# Nanobody substitutions against Fibrobacter stage V sporulation protein G

The target is stage V sporulation protein G from Fibrobacter, possibly a single domain of it, and the binder is a 121-residue nanobody.

Target sequence: MDQHKIEVTKVDVYPFKEVAYIGHVKAIANIVLNDQIQVRGLRVMDGKNGLFVGYPVDPFYKGEDFRNIVFPITAELRQHIEKSVLEKYDEATKETK

Starting nanobody: QVQLQESGGGLEQPGGSLRLSCATSGVDDVIMRLGWYRQAPGKQRELVATFKPLDRILYADFVEGRFTISRDNAKNTVYLQMNGLRPEDTAVYYCHAIIIDSPTYPTDSYWGQGTQVTVSS

This is the structural model for those sequences.
């Protein structure tokens, strides 16, 4: 395995029973990168085009926008994180038929 | 189209109260912020109060417990109850929202037209 490539090596997802109106947050998630870096405060969000992942934000930033503090800057890593988190979310919320 | 429409501004005496309303329409995606900013003449626009995800609320320090933000989701309306008004609260008050549709930013910021609040000195 390429030691310089960033991989999601663990995902923990904590679904909510009720969706908060602000943020449309369905769950909170935490991930581990390369078994060495813990990132907490990811969110599973329910947008008009389906579920996506929100990244940790500065809770004290008061500007007119918001400011992510940890986030992927490449499409490849973003897609990898999103797939890993949403698959775990689906597992945690799988409906029994 | 996202639209924000403010109302409830006016002239008040020091120590008085006003309730601002912001009707929202055309919102069909994720609201990350929904709240109020103000701008006095010659000053920069500044946060007053806003809702954040997970039902969190952020108030500016100058509010000092005098203002309360609330919402009525059935009416798609957010409110700012302003008590203990002071002359320095005189400003145009704007409804503000941040709405996103994906993990890839930039964020879309939306503003209402503003409503004037004047507190006599």
């Amino acid at each position: 395995m390429d030691q310089h490539k960033i991989e999601v090596t663990k995902v923990d997802v904590y679904p909510f029973k009720e969706v908060a109106y602000i943020g449309h947050v369905k769950a909170i998630a935490n991930i581990v990168l390369n078994d060495q870096i813990q990132v907490r405060g990811l969110r599973v969000m329910d947008g008009k085009n389906g579920l996506f992942v929100g990244y940790p934000v500065d809770p004290f930033y008061k500007g007119e926008d918001f400011r992510n503090i940890v986030f992927p800057i490449t499409a490849e890593l973003r897609q990898h994180i999103e797939k890993s988190v949403l698959e775990k979310y689906d597992e945690a919320t799988k409906e029994t038929k | 189209q996202v639209q924000l429409q403010e109302s409830g501004g006016g002239l008040e005496q020091p120590g008085g109260s006003l309730r601002l309303s912001c009707a929202t329409s055309g919102v069909d995606d994720v609201i990350m912020r929904l709240g109020w900013y103000r701008q006095a003449p010659g000053k920069q626009r500044e946060l007053v109060a806003t809702f954040k995800p997970l039902d969190r609320i952020l108030y500016a320090d100058f509010v000092e417990g005098r203002f309360t933000i609330s919402r009525d989701n059935a009416k798609n309306t957010v409110y700012l109850q302003m008590n203990g008004l002071r002359p320095e609260d005189t400003a145009v008050y704007y409804c503000h929202a941040i709405i996103i549709d994906s993990p890839t930013y930039p964020t879309d910021s939306y503003w209402g037209q503003g409503t004037q609040v004047t507190v006599s000195s």

Numbering runs sequentially along each chain, without an antibody scheme. All structures and binding effects described here are computed, and none is measured.

The site spans target strands and loops. The loop around Y21, I22 and G23 meets the binder's CDR1 and CDR2, while target M45, F52 and F66 offer a nonpolar surface to CDR1 and CDR3. The target loop from P59 to F66 presents backbone hydrogen-bonding groups and the charges of K62 and E64, both of which reach the nanobody framework.

Each trial alters the current lead, initially the starting nanobody, and is compared with it.

## Trial 1: M32->E

M32->E in CDR1 appears to boost predicted binding. The methionine rests against target M45 and F66. Glutamate gives up M45, keeps F66 and forms a salt bridge with target R43, while binder Y37 gains a hydrogen bond to the backbone of target K62. Pairing with the arginine is probably worth more than the lost nonpolar contact. This design becomes the current lead.

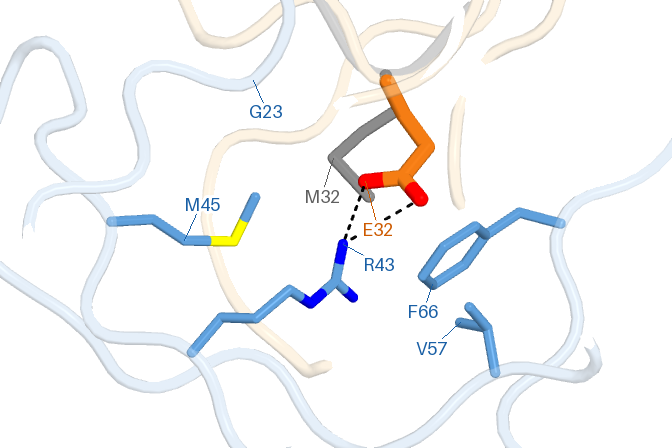
M32->E beside target R43, M45 and F66, with the old side chain gray, the new one orange and target residues blue. Throughout, dashed lines are the polar contacts of just the one model drawn; some don't hold up in repeat predictions, and the text doesn't count them.

## Trial 2: V30->S + P53->L

With V30->S + P53->L, the predicted interface is much poorer than the current lead's. V30 in CDR1 lies against target G23, M45 and F52, and P53 in CDR2 also meets G23. The variant cannot be placed reliably on the target. Serine removes nonpolar surface and leucine replaces a rigid ring, so either could be responsible.

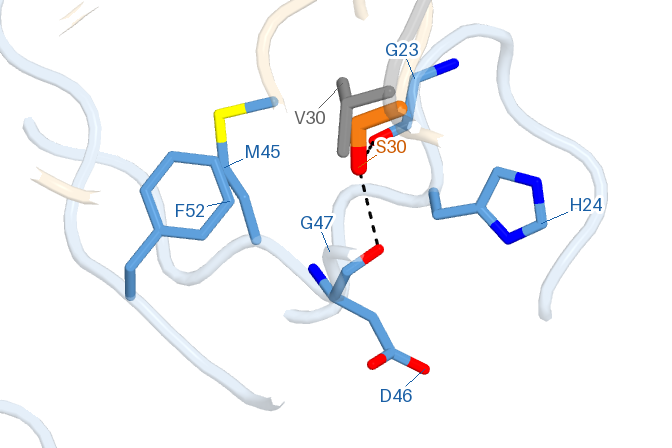
V30->S near target G23, M45 and F52.

## Trial 3: K52->L

K52->L in CDR2 weakens modelled binding. Lysine donates a hydrogen bond to the backbone of target P59, whereas leucine can only lean against that residue. Binder Y37 gains contact with target G63 but loses its bond to K62, and binder L34 and P53 slip off target I22 and G23. Nonpolar contact seems an inadequate replacement for the hydrogen bond.

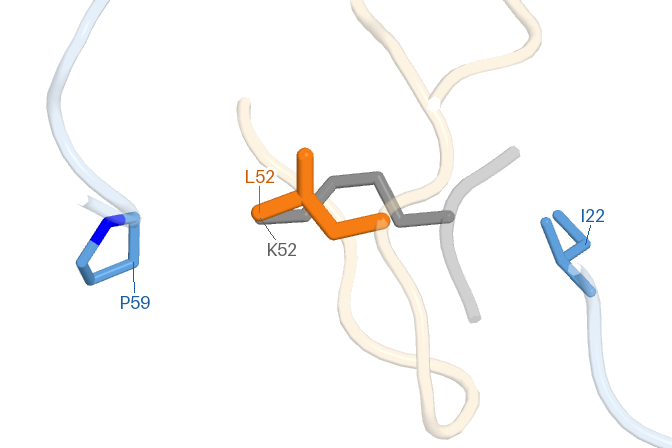
K52->L with target I22 and P59.

## Trial 4: E32->A + P53->T

Introduced into the current lead, E32->A + P53->T is a large predicted setback. Alanine cannot make E32's salt bridge to target R43, and threonine replaces the CDR2 proline that sits against target G23. No dependable binding arrangement emerges, and the two effects cannot be separated.

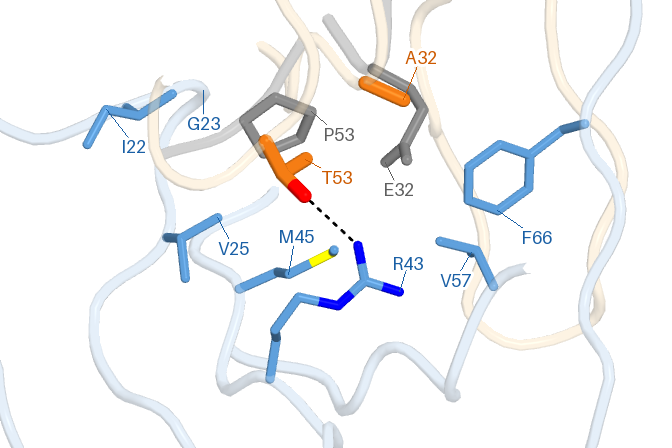
E32->A + P53->T among target G23, R43, M45 and F66.

## Trial 5: L58->N

L58->N in CDR2 appears to compromise predicted binding severely. Leucine lies against target K62, whose side chain is hydrocarbon for most of its length. With asparagine, the model finds no convincing complex. A shorter, polar side chain plausibly makes a poor cover for that lysine.

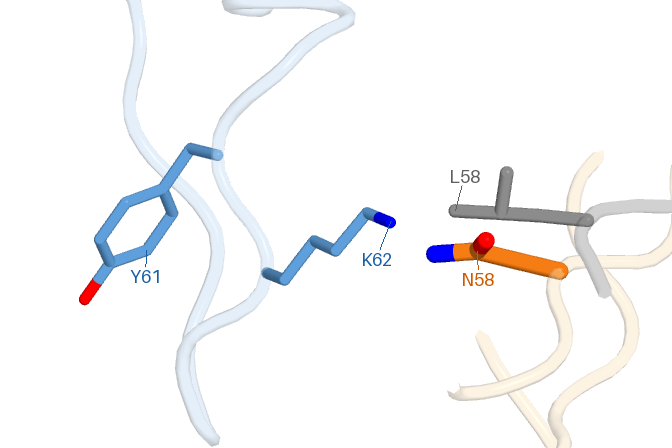
L58->N next to target Y61 and K62.

## Trial 6: I98->V

The interface computed for I98->V falls far below that of the current lead. This CDR3 isoleucine touches the ring of target F66. Valine is just one methylene group smaller, yet the binder's placement becomes uncertain. The fit at F66 may depend on the extra reach of isoleucine.

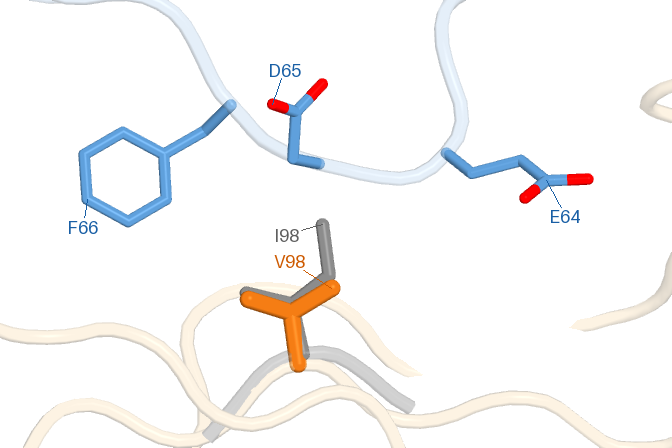
I98->V near target E64, D65 and F66.

## Trial 7: L34->K + L54->F

L34->K + L54->F greatly weakens predicted binding. L34 in CDR1 contacts target I22, and L54 in CDR2 nestles against target F16, V25 and I28. The variant yields no trustworthy structure of the complex. A charge beside I22 and a bulky ring in the nonpolar cluster are both plausible causes.

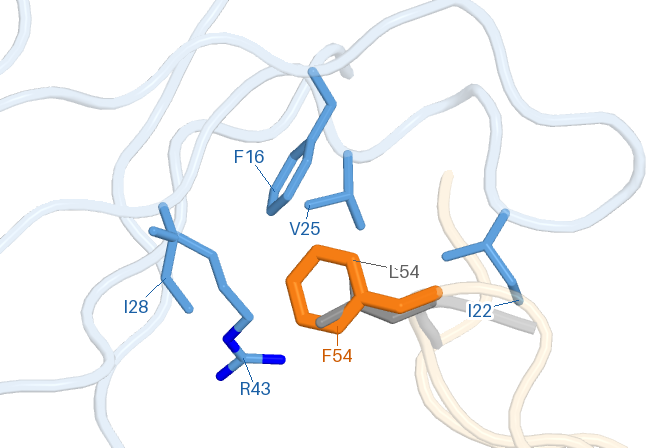
L54->F with target F16, V25 and I28.

## Trial 8: L54->H + I98->V

In the model, L54->H + I98->V is a major setback for binding. Histidine replaces the leucine facing target F16, V25 and I28 with a polar ring, and valine shortens the side chain at target F66. The binding geometry is left unresolved. Because I98->V does this alone, the trial says little about histidine.

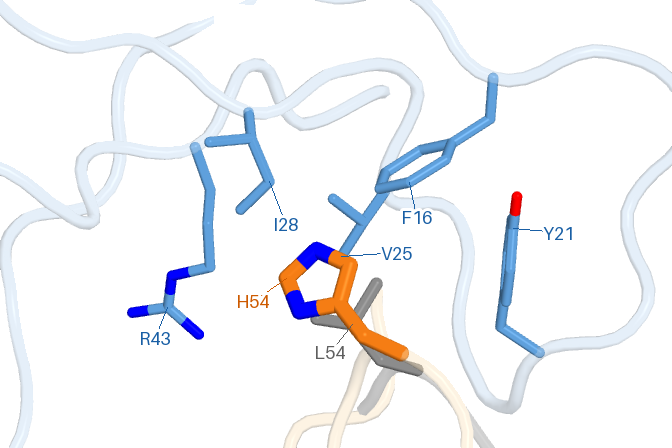
L54->H near target F16, V25 and I28.

## Trial 9: S109->Y

S109->Y in CDR3 appears to reduce predicted binding. Serine only grazes target E64, while tyrosine reaches target D65 and F66 and hydrogen-bonds to the F66 backbone. Elsewhere, binder D28 loses its salt bridge to target K48, Y37 its bond to target K62, and H96 its packing against target E64. Accommodating the ring may shift the binder enough to outweigh the local gains.

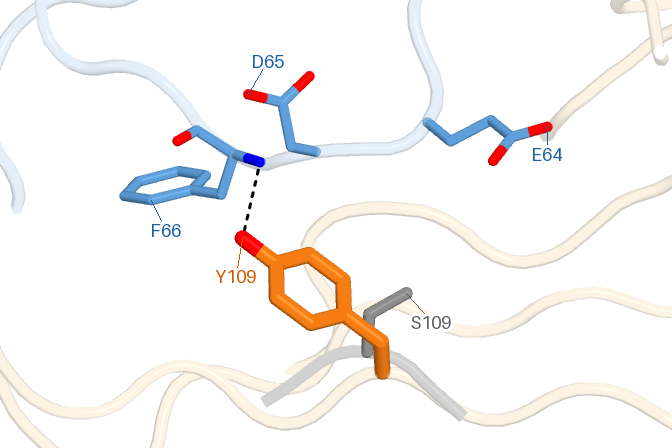
S109->Y alongside target E64, D65 and F66.

## Trial 10: D55->L

For D55->L, the predicted interface is far inferior to the current lead's. This CDR2 aspartate has only a marginal contact with target A20, yet the leucine variant has no well-defined position on the target. The contacts do not explain the loss, though aspartates often help to shape tight turns.

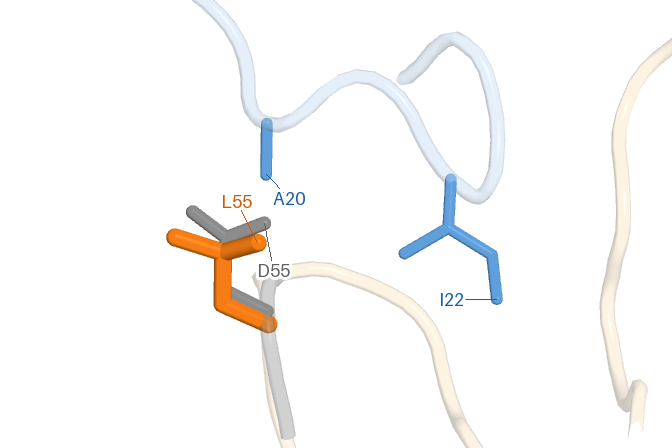
D55->L near target A20 and I22.

## Trial 11: L54->P + L58->Y

L54->P + L58->Y sharply weakens computed binding. Both CDR2 leucines make nonpolar contacts, L54 with target F16, V25 and I28, and L58 with target K62. Proline shortens the reach and constrains the backbone, while tyrosine adds bulk. No credible complex results, and neither substitution can be singled out.

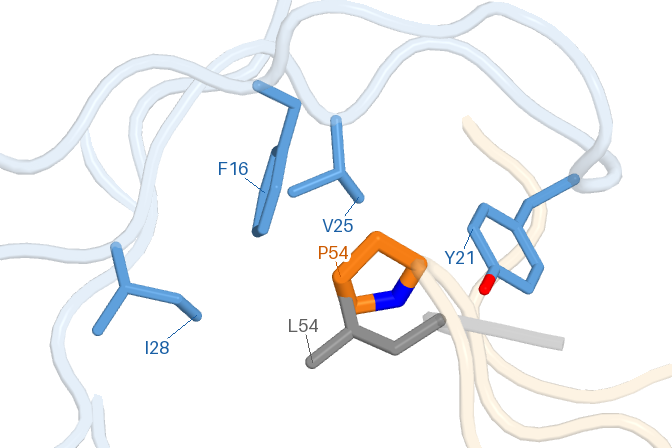
L54->P with target F16, V25 and I28.

## Trial 12: S102->I

Placed in CDR3, S102->I is predicted to be a severe setback. Serine brushes target F52, and with isoleucine the model cannot settle on a binding mode. So light a contact does not account for the result. A larger, branched side chain might disturb the shape of the loop.

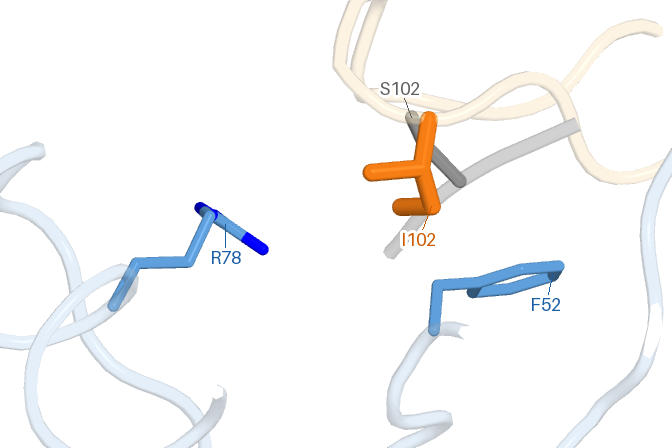
S102->I near target F52 and R78.

## Trial 13: Y59->R

Y59->R in CDR2 appears to compromise modelled binding. Tyrosine and arginine both sit at the fringe of target K62, so the contacts offer no explanation. Added positive charge near that lysine is one possible cause.

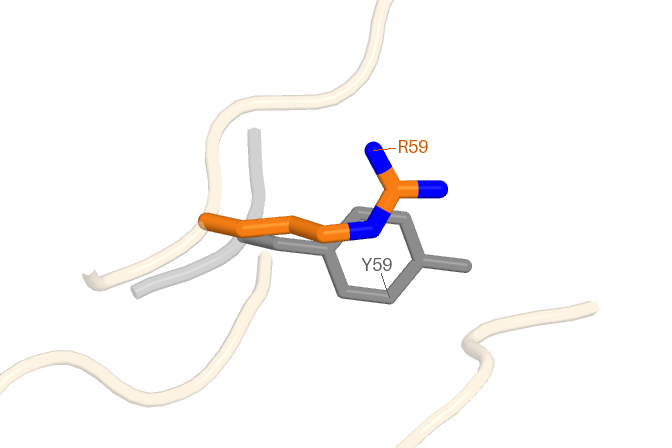
Y59->R, with no target residue close enough to be drawn.

## Trial 14: E32->Y

The interface expected for E32->Y is much worse than that of the current lead. Tyrosine contacts target M45 and F66, as the original methionine does, but forfeits the salt bridge to target R43. Binder L54 and D55 gain hydrogen bonds to the backbone of target I22, and D55 meets target A20. Meanwhile binder I31 and P53 lose their packing on target I22 and G23, and Y37 loses its bond to target K62. Since methionine also lacks the charge, the ring's bulk probably adds to the cost.

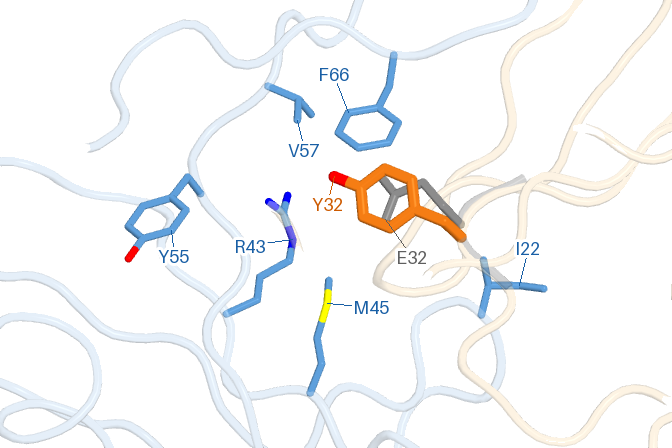
E32->Y among target R43, M45 and F66.

## Trial 15: L34->V + K52->S

L34->V + K52->S weakens predicted binding. L34 contacts target I22 and K52 bonds to the backbone of target P59, but neither shorter replacement keeps a lasting contact. Binder F51 also leaves target I22, I31 loses its backbone hydrogen bond with target G23, and the salt bridge to target K48 passes from binder D28 to D29. Lost reach is a likely cause, though each substitution's share is unknown.

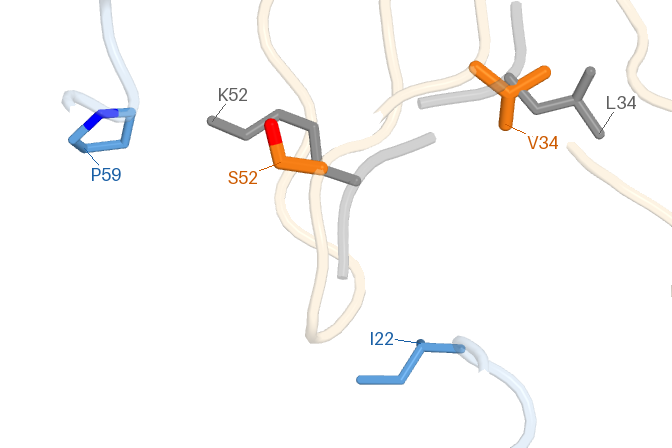
L34->V + K52->S with target I22 and P59.

## Trial 16: R56->I + P103->L

Introduced together, R56->I + P103->L is a large predicted improvement and becomes the current lead. Position 56 in CDR2 only skims target P59 with either side chain. In CDR3, P103 rests on target F52, V53 and Y55, whereas leucine merely brushes target N49.

The gains lie elsewhere. Binder K52 adds a hydrogen bond to the backbone of target Y61, S102 settles against target F52, and Y105 meets target F66, although H96 loses its packing against target E64. Removing the proline may let CDR3 rearrange, and removing the arginine's charge may suit CDR2, but neither substitution is tested alone.

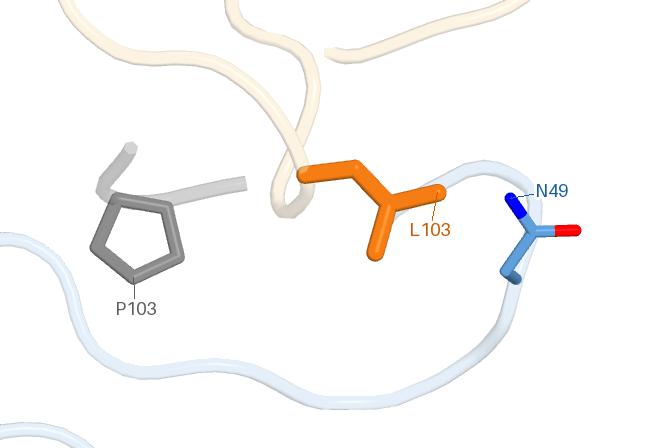
P103->L near target N49, with the old binder laid onto the new pose.

## The final design

The best design overall carries M32->E + R56->I + P103->L. It is predicted to bind far better than the starting nanobody, and its interface is modelled with confidence.

Final sequence: QVQLQESGGGLEQPGGSLRLSCATSGVDDVIERLGWYRQAPGKQRELVATFKPLDIILYADFVEGRFTISRDNAKNTVYLQMNGLRPEDTAVYYCHAIIIDSLTYPTDSYWGQGTQVTVSS

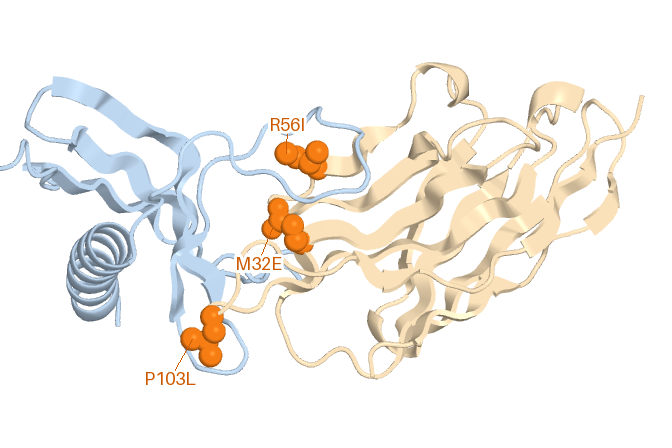
The whole final complex, with the target pale blue, the binder pale orange and side chains that differ from the start as orange spheres.

## What this target wants from a binder

The predictions favor glutamate at binder position 32, pairing with target R43, and lysine at 52, donating hydrogen bonds to the backbone of target P59 and Y61. Binder R33 and Y37 bond to the same target loop. Salt bridges join binder D28, R45 and D61 to target K48, E64 and K62, respectively, though these positions are not varied here.

They also favor closely fitted aliphatic side chains, most directly I98 against target F66 and L58 against target K62. Binder V30 on target F52, L34 on I22, P53 on G23 and L54 on the F16, V25 and I28 cluster look worth keeping, but that evidence comes only from paired substitutions. I56 and L103 are best carried as a pair.

The predictions disfavor tyrosine at 32 or 109, a shorter side chain at 98, a small polar one at 58, and loss of the hydrogen-bond donor at 52. Light contact does not make a position free to change, since substitutions at binder D55, Y59 and S102 all lower predicted binding. New local contacts need to be weighed against what the rest of the interface loses.